The binder covers a patch near the N-terminus of its target, a RelE/StbE family addiction module toxin from the Patescibacteria group. A strand, helical segments and adjoining loop residues form this surface, which mixes hydrophobic side chains with charged ones. The binder is a 126-residue nanobody (VHH). All structures and effects described here come from computation, and none has been measured experimentally.

Target sequence: MQNKYFVYIPKKPRKSVIKIPQPWQKRILDVLTALETNPFLGEKMHADMADRRKIVIWPYRIIYRIKEKEGIIEVLEIDHRQNMPYK

Starting nanobody: QVQLVESGGGLVQAGDSLRLSCAASGRTSSNYAMAWFRQAPGKEREFVAAISWSSGSTYYADSVRGRFTISKDNAKNTVNLRMNSLKSEDTAIYYCAAIEVVFGPIIRRAEEYDYWGQGTQVTVSS

This is the structural model for those sequences.
């Protein structure tokens, strides 16, 4: 029985996180590690993003989804909160 | 951008030892890893060994466990592969690779690595 998920960070959010200064970069990476055993840590998103979850590490946000059948957490976005599409 | 330069390849006889080095330059992140992959003629590229920079954890292909040792030098931003008891089946081009953020078992997967060196030939004559 699997009690640990594999966190997968595609190349785009991977490049985003390496540009983030300390100490936020470390805090973000620590939270991603925690998702391996606590996949539901993030808050469910609403509307057309209901299959996704978010974690805020101000001023940054992580958006991810859980592929339960595969045991995978796919990180979709790591970005500064003020880089929202309408800002 | 990370640049990788391998050195130390060559022609040796079975049973000999050889040391490969890979120097990395450019930006690195806190969850950085470096690895060696190899490719023999007509075969697919295969994982050899990797080291996580943050944890120091090492990973080896079964075919090299006990014979090869990967290590890092933080001051020089280099990784080394000490290859002992070399066999003819170790003949290949050895590639250094780097991934700036890595979690879990993807450290063994070549397609996940962002940066690659040019390769260095290792030839083991029997």
């Amino acid at each position: 029985m699997q009690n640990k998920y594999f966190v997968y960070i595609p190349k785009k959010p991977r490049k985003s996180v390496i540009k983030i200064p300390q100490p936020w970069q470390k805090r973000i990476l620590d939270v991603l590690t925690a998702l391996e055993t606590n996949p539901f840590l993030g808050e469910k998103m609403h509307a057309d993003m209901a299959d996704r979850r978010k974690i805020v590490i101000w001023p940054y946000r992580i958006i991810y989804r859980i592929k339960e059948k595969e045991g995978i957490i796919e990180v979709l976005e790591i970005d500064h909160r003020q880089n929202m599409p309408y800002k | 951008q990370v640049q990788l330069v391998e050195s130390g390849g060559g022609l040796v006889q079975a049973g000999d030892s050889l040391r490969l080095s890979c120097a990395a330059s450019g930006r690195t992140s806190s969850n950085y890893a470096m690895a060696w992959f190899r490719q023999a003629p007509g075969k697919e590229r295969e994982f050899v060994a990797a080291i996580s920079w943050s944890s120091g954890s090492t990973y080896y292909a079964d075919s090299v466990r006990g014979r090869f040792t990967i290590s890092k030098d933080n001051a020089k931003n280099t990784v080394n592969l000490r290859m002992n008891s070399l066999k003819s089946e170790d003949t290949a081009i050895y590639y250094c690779a780097a991934i700036e953020v890595v979690f879990g078992p993807i450290i063994r997967r070549a397609e996940e690595y962002d940066y690659w060196g040019q390769g260095t030939q290792v030839t083991v004559s029997s």

On the target, F6, V7 and Y8 lie in the strand, I9 and I20 in loops, and K11, R14, V17, I18, Q25, L29, L32, T33 and E36 in helices. Numbering is sequential along each chain and follows no antibody scheme. Each round modifies the best design so far, called the parent, and is compared with it.

## Round 1: V101->F

The CDR3 replacement V101->F is predicted to improve binding. The starting nanobody cannot be placed reliably on the target, whereas the variant rests F101 against target residues R14, V17, I18 and L29. The larger aromatic side chain probably spans this mostly nonpolar helical surface better than valine can. F101 is carried forward.

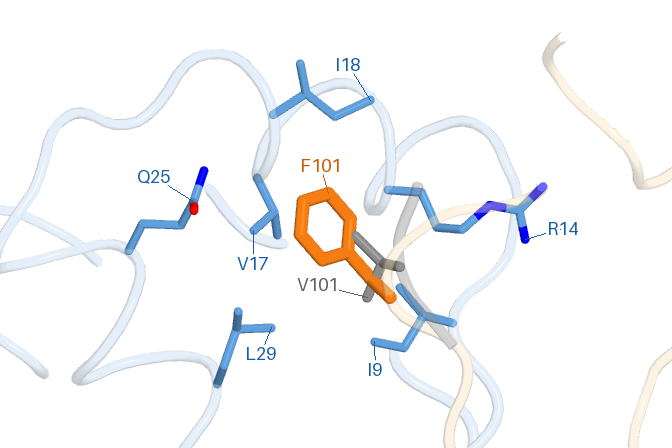
V101->F is shown with target residues I9, R14, V17, I18, Q25 and L29; in the close-ups, the old side chain is gray, the new one orange and the target's residues blue. These views use one predicted model apiece and draw its polar contacts as dashes; the description keeps to bonds found in a majority of the models.

## Round 2: Y113->P

With Y113->P in CDR3, predicted affinity is higher. The tyrosine only grazes target K11, while P113 forms a backbone hydrogen bond with it, although binder I99 loses its packing against target R14. Proline restricts the main chain and may hold the loop in a shape suited to the new bond. This variant becomes the parent.

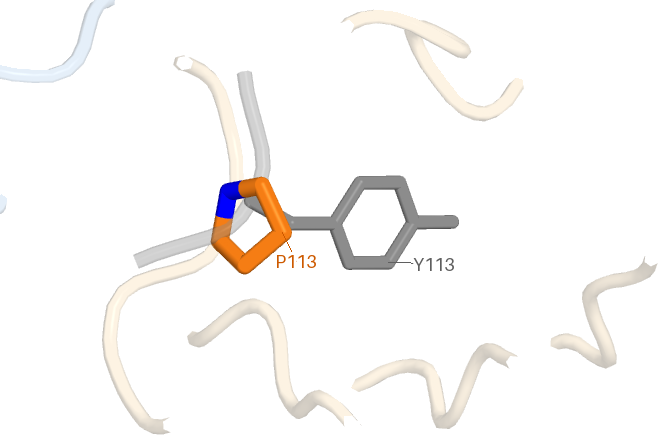
Y113->P is shown with no target residue near enough to be drawn.

## Round 3: S29->F

S29->F in CDR1 is computed to be unfavorable. The serine makes marginal contact with target L29, and the phenylalanine finds no stable partner. A large hydrophobic group is apparently added without being buried against the target. The parent keeps S29.

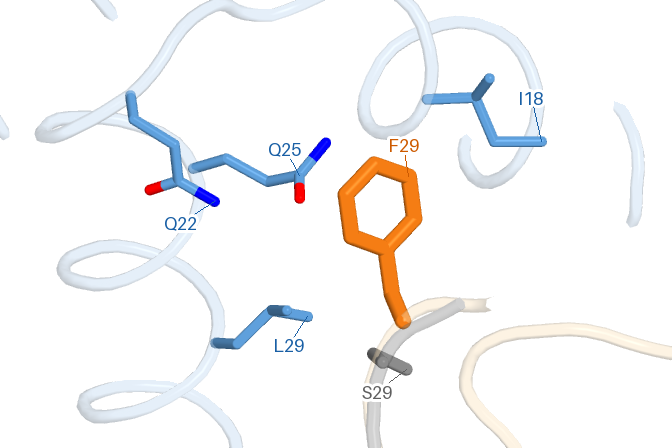
S29->F is shown with target I18, Q22, Q25 and L29.

## Round 4: F103->I

The variant carrying F103->I in CDR3 is predicted to bind more tightly. Isoleucine preserves the ring's packing against target V7, I9, L32 and T33 and adds contact with E36. A compact, branched side chain seems to fit better at this meeting of strand and helix. I103 is retained.

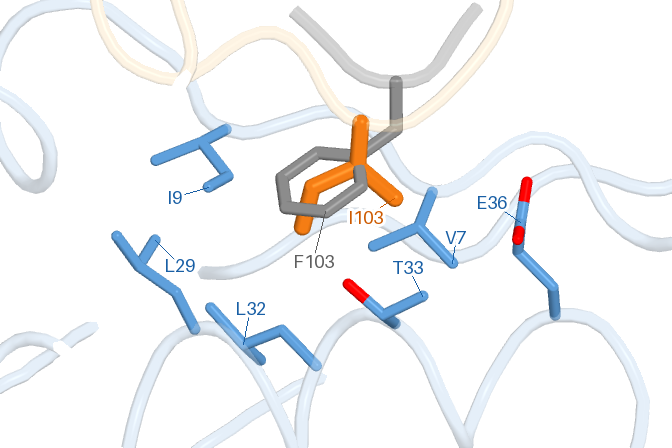
F103->I is shown with target V7, I9, L29, L32, T33 and E36.

## Round 5: E100->G

Predicted binding is greatly reduced by E100->G in CDR3. The glutamate only brushes target R14 and I18, and glycine keeps just the light contact with R14. The nanobody shifts, however, and its F101 leaves target I18 and Q25 while gaining I9. Glycine may make the loop too flexible to hold the neighboring ring in place. The replacement is discarded.

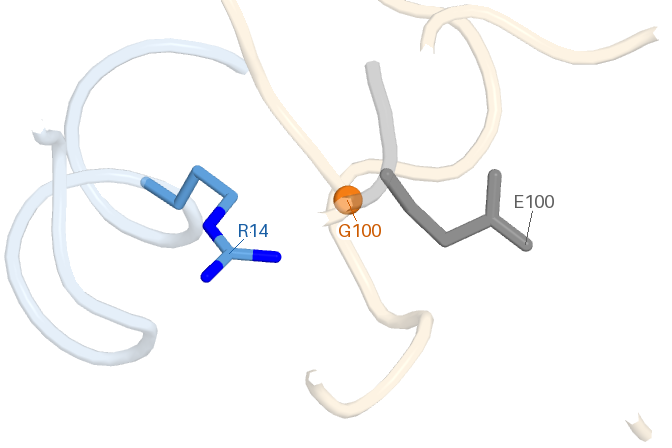
E100->G is shown with target R14, the old binder being superimposed on the new pose.

## Round 6: D114->N

D114->N in CDR3 is predicted to impair binding severely. In the parent, D114 lies against target R14 and forms a salt bridge with it; the variant has no well-defined binding mode. Asparagine is similar in size but neutral, which points to the negative charge as the important feature. D114 stays.

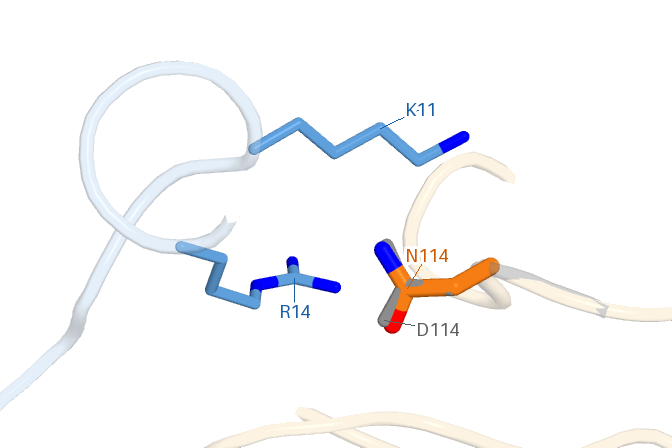
D114->N is overlaid on the parent's pose with target K11 and R14.

## Round 7: P105->L

With P105->L in CDR3, predicted affinity is much lower. P105 rests on F6 of the target strand, and the leucine variant cannot be positioned with confidence. Since leucine is also hydrophobic, proline's compact shape or backbone constraint is probably what matters. The parent is unchanged.

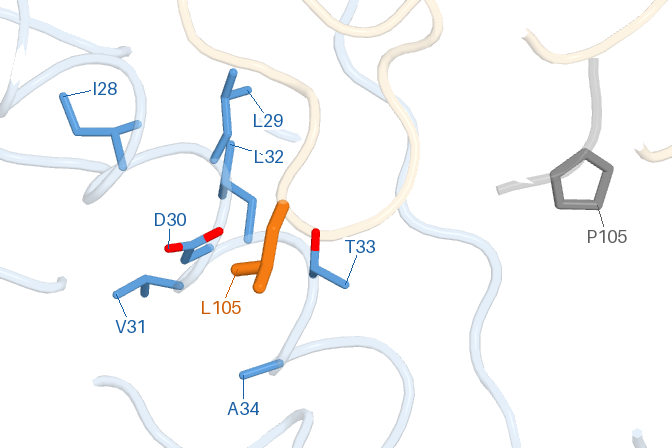
P105->L is overlaid on the parent's pose with target residues I28 through A34.

## Round 8: E112->L

The CDR3 replacement E112->L is computed to be strongly unfavorable. E112 packs against and hydrogen bonds to target Y8, and it engages target R14 through both a salt bridge and a backbone hydrogen bond. Leucine offers neither charge nor side-chain hydrogen bonding, a likely reason that no dependable complex emerges. E112 is kept.

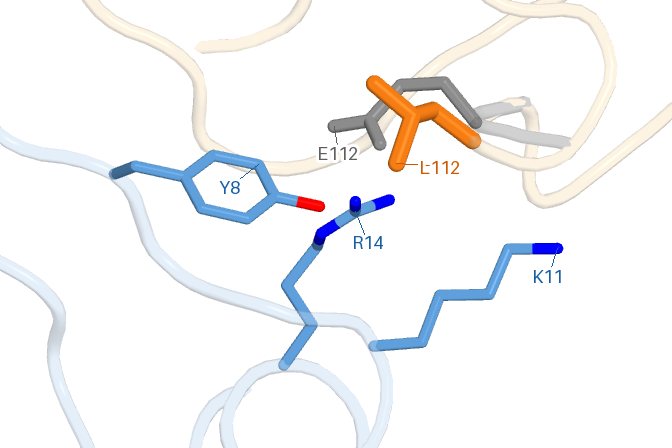
E112->L is overlaid on the parent's pose with target Y8, K11 and R14.

## Round 9: I99->M + F101->L + D114->N

The CDR3 variant I99->M + F101->L + D114->N is predicted to bind far more weakly. In the parent, I99 skims target R14, F101 covers R14, V17, I18, Q25 and L29, and D114 pairs with R14. The variant has no reliable placement and is dropped. D114->N alone has a similar effect in round 6, so the other two replacements cannot be judged.

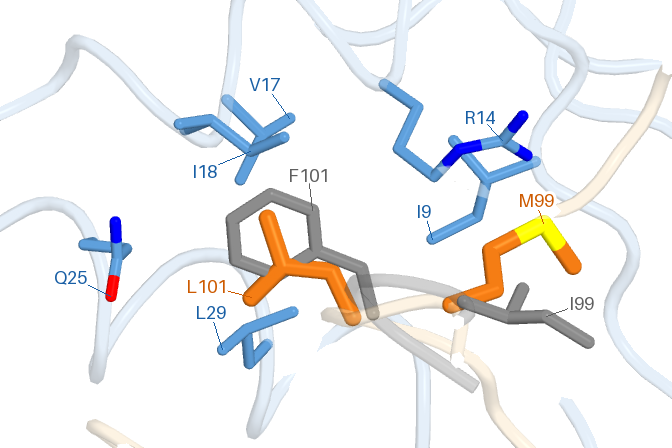
F101->L and I99->M are shown with target I9, R14, V17, I18, Q25 and L29.

## Round 10: I103->Q + I107->L + D114->S

Together, I103->Q + I107->L + D114->S in CDR3 sharply lower predicted affinity, and the binding mode becomes uncertain. Glutamine brings a polar amide to the largely nonpolar site of I103, leucine reshapes a side chain that lies on target F6 and Y8, and serine removes the charge facing target R14. Any of these could contribute, and none is adopted.

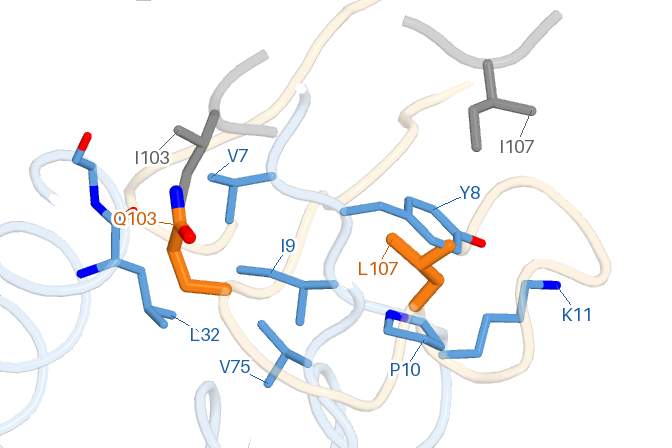
I103->Q and I107->L are overlaid on the parent's pose with target residues including V7, Y8, I9, L32 and T33.

## Round 11: P105->D

Predicted binding is much reduced with P105->D. The parent's contact with target F6 gives way to a model with no settled orientation. A charged side chain is a poor partner for a phenyl ring, but nonpolar leucine also fares badly here, so loss of proline's geometry is the more consistent inference. P105 remains.

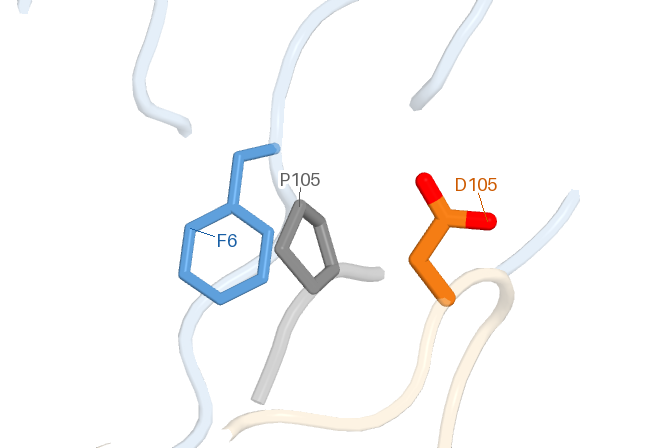
P105->D is shown with target F6.

## Round 12: F101->W + P105->Y + E111->W

The CDR3 combination F101->W + P105->Y + E111->W is computed to be highly unfavorable. It adds bulk where F101 meets the target helices, where P105 meets target F6 and where E111 makes a backbone hydrogen bond to target K11. No trustworthy complex results, and the parent stands. Losing P105 may be enough to explain this, leaving the effect of either tryptophan unresolved.

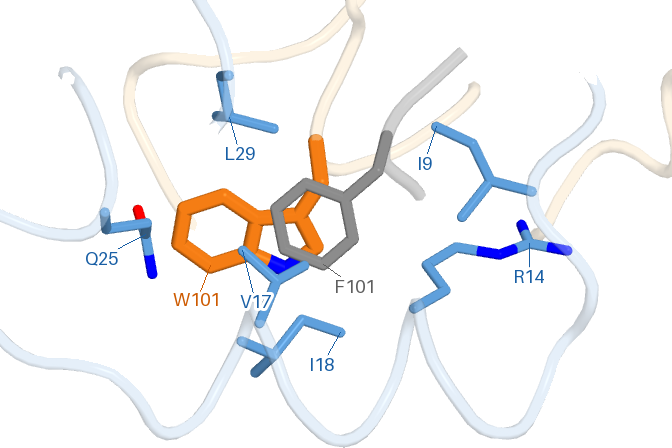
F101->W is shown with target I9, R14, V17, I18, Q25 and L29.

## Round 13: S29->F + E100->L + E111->D

The combination S29->F + E100->L + E111->D, spanning CDR1 and CDR3, is predicted to improve binding. F29 and L100 both pack against target I18, whereas the parent's S29 has no persistent contact and its E100 only glancing ones. D111 preserves the backbone hydrogen bond to target K11.

Because S29->F alone is unfavorable in an earlier parent, its value may depend on its neighbors, perhaps with L100 completing a hydrophobic cluster around target I18. The individual contributions are not separated, and all three replacements are carried forward.

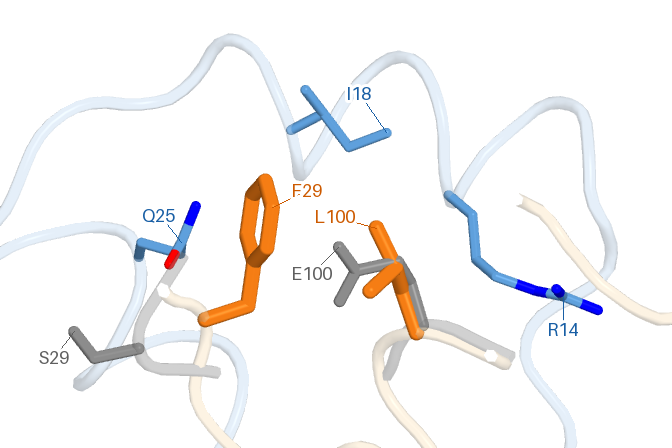
E100->L and S29->F are shown with target R14, I18 and Q25.

## Round 14: F101->V + I103->F + D111->E

Restoring three starting residues through F101->V + I103->F + D111->E gives far lower predicted affinity. Like the starting nanobody, the variant lacks a reliable placement. Both acidic residues at position 111 support the backbone bond to target K11 in earlier designs, so undoing the hydrophobic packing gained in rounds 1 and 4 is the likelier cause. The parent is retained.

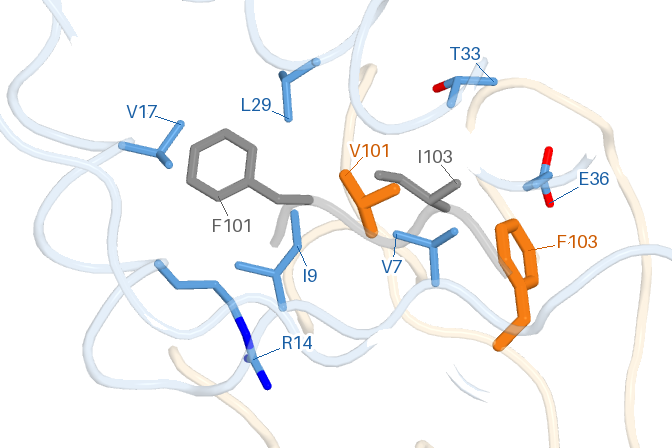
F101->V and I103->F are overlaid on the parent's pose with target V7, I9, R14, V17, L29, T33 and E36.

## Round 15: F101->H

With F101->H, the nanobody is predicted to bind much more weakly. The pose shifts, and histidine leaves the phenylalanine's site to lie against target V7, I9 and L32 and hydrogen bond to T33. Binder I103 loses target I9 and L32, and binder R27 loses its hydrogen bond to the backbone of target I18.

New contacts, from binder N31 to target L29 and from binder L100 to target R14 and L29, do not appear to compensate. The smaller, more polar ring probably suits the original hydrophobic surface poorly. F101 is kept.

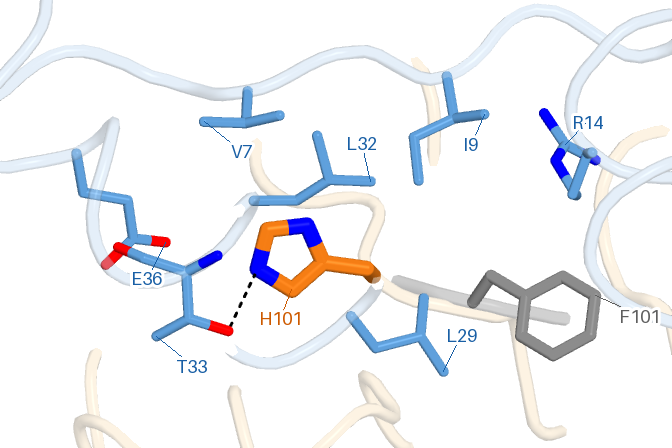
F101->H is shown with target V7, I9, R14, L29, L32, T33 and E36.

## Round 16: Y115->F

Predicted binding is essentially unchanged by Y115->F in CDR3. Tyrosine only just reaches target I18, and phenylalanine makes no lasting contact, suggesting that the hydroxyl contributes little at this peripheral position. The parent keeps Y115.

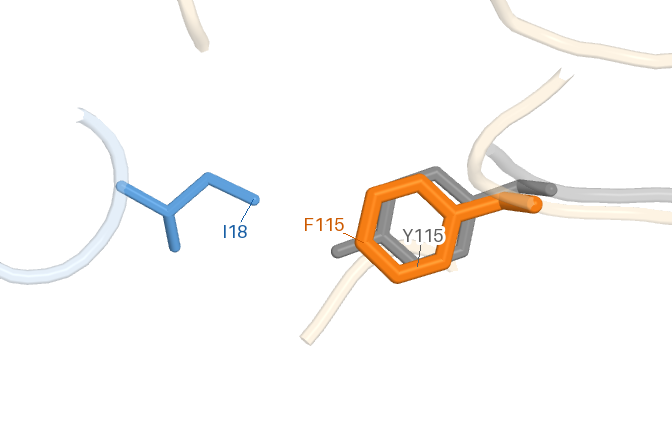
Y115->F is shown with target I18.

## Round 17: G104->P + P105->A + D114->M

G104->P + P105->A + D114->M in CDR3 is predicted to impair binding greatly, and the variant cannot be confidently placed. G104 lightly touches target F6, V7 and E36 in the parent, next to the P105 contact with F6. The replacements probably alter the backbone there, and they also remove the D114 salt bridge to target R14. Their effects cannot be separated, and all are rejected.

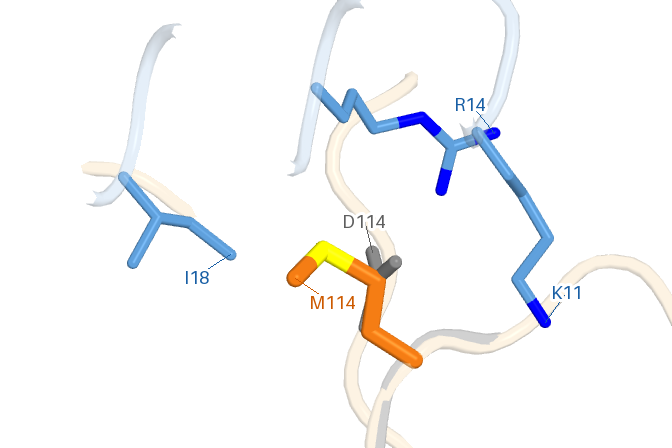
D114->M is overlaid on the parent's pose with target K11, R14 and I18.

## Round 18: G104->F

The single replacement G104->F is computed to be very unfavorable. Glycine's faint contacts with target F6, V7 and E36 do not develop into aromatic packing in any convincing model. There may be no room for a ring, or the loop may need backbone angles that glycine adopts most easily. G104 stays.

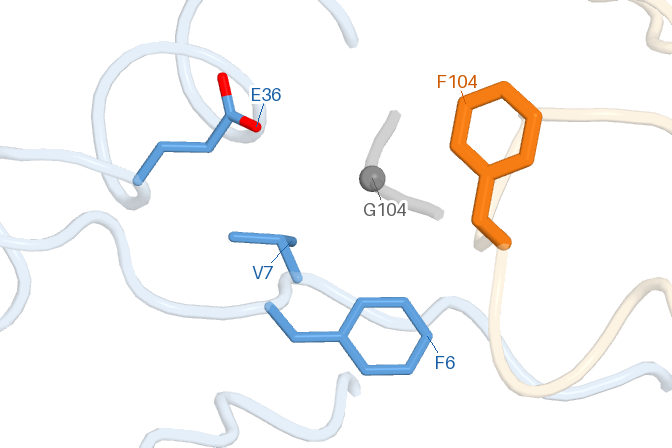
G104->F is overlaid on the parent's pose with target F6, V7 and E36.

## The resulting design and the target's preferences

The best design is that of round 13, which carries S29->F + E100->L + V101->F + F103->I + E111->D + Y113->P. Its predicted affinity is far higher than that of the starting nanobody, although confidence in the modelled interface is only moderate.

Final nanobody: QVQLVESGGGLVQAGDSLRLSCAASGRTFSNYAMAWFRQAPGKEREFVAAISWSSGSTYYADSVRGRFTISKDNAKNTVNLRMNSLKSEDTAIYYCAAILFVIGPIIRRADEPDYWGQGTQVTVSS

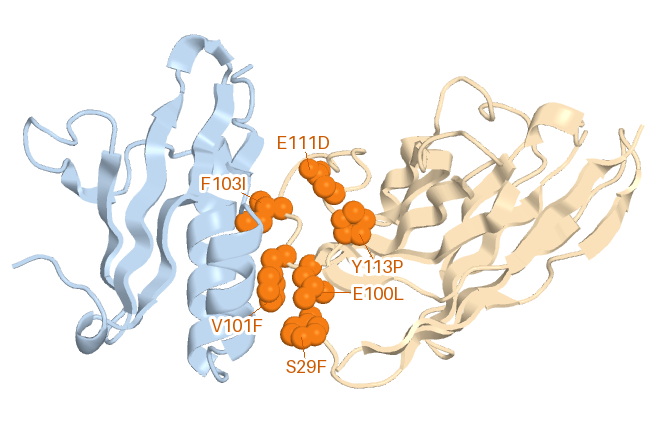
The whole final complex is shown with the target in pale blue, the binder in pale orange and the side chains that differ from the start as orange spheres.

The predictions favor an interface carried mainly by CDR3, with two distinct hydrophobic anchors. Phenylalanine at binder position 101 covers the helical surface around target V17, I18 and L29, while the smaller isoleucine at 103 fits among target V7, I9, L32 and T33. Binder P105 and I107 cover the aromatic residues of the target strand. Binder F29 and L100, favorable as part of a combined change, pack around target I18, whose backbone accepts a hydrogen bond from binder R27.

The favored polar contacts come from acidic side chains at binder positions 112 and 114, both paired with target R14, and from backbone hydrogen bonds linking binder D111 and P113 to target K11. The predictions argue against neutralizing E112 or D114, against valine or histidine at 101, and against changes likely to disturb the shape of CDR3: glycine at 100, bulk at 104 or loss of proline at 105.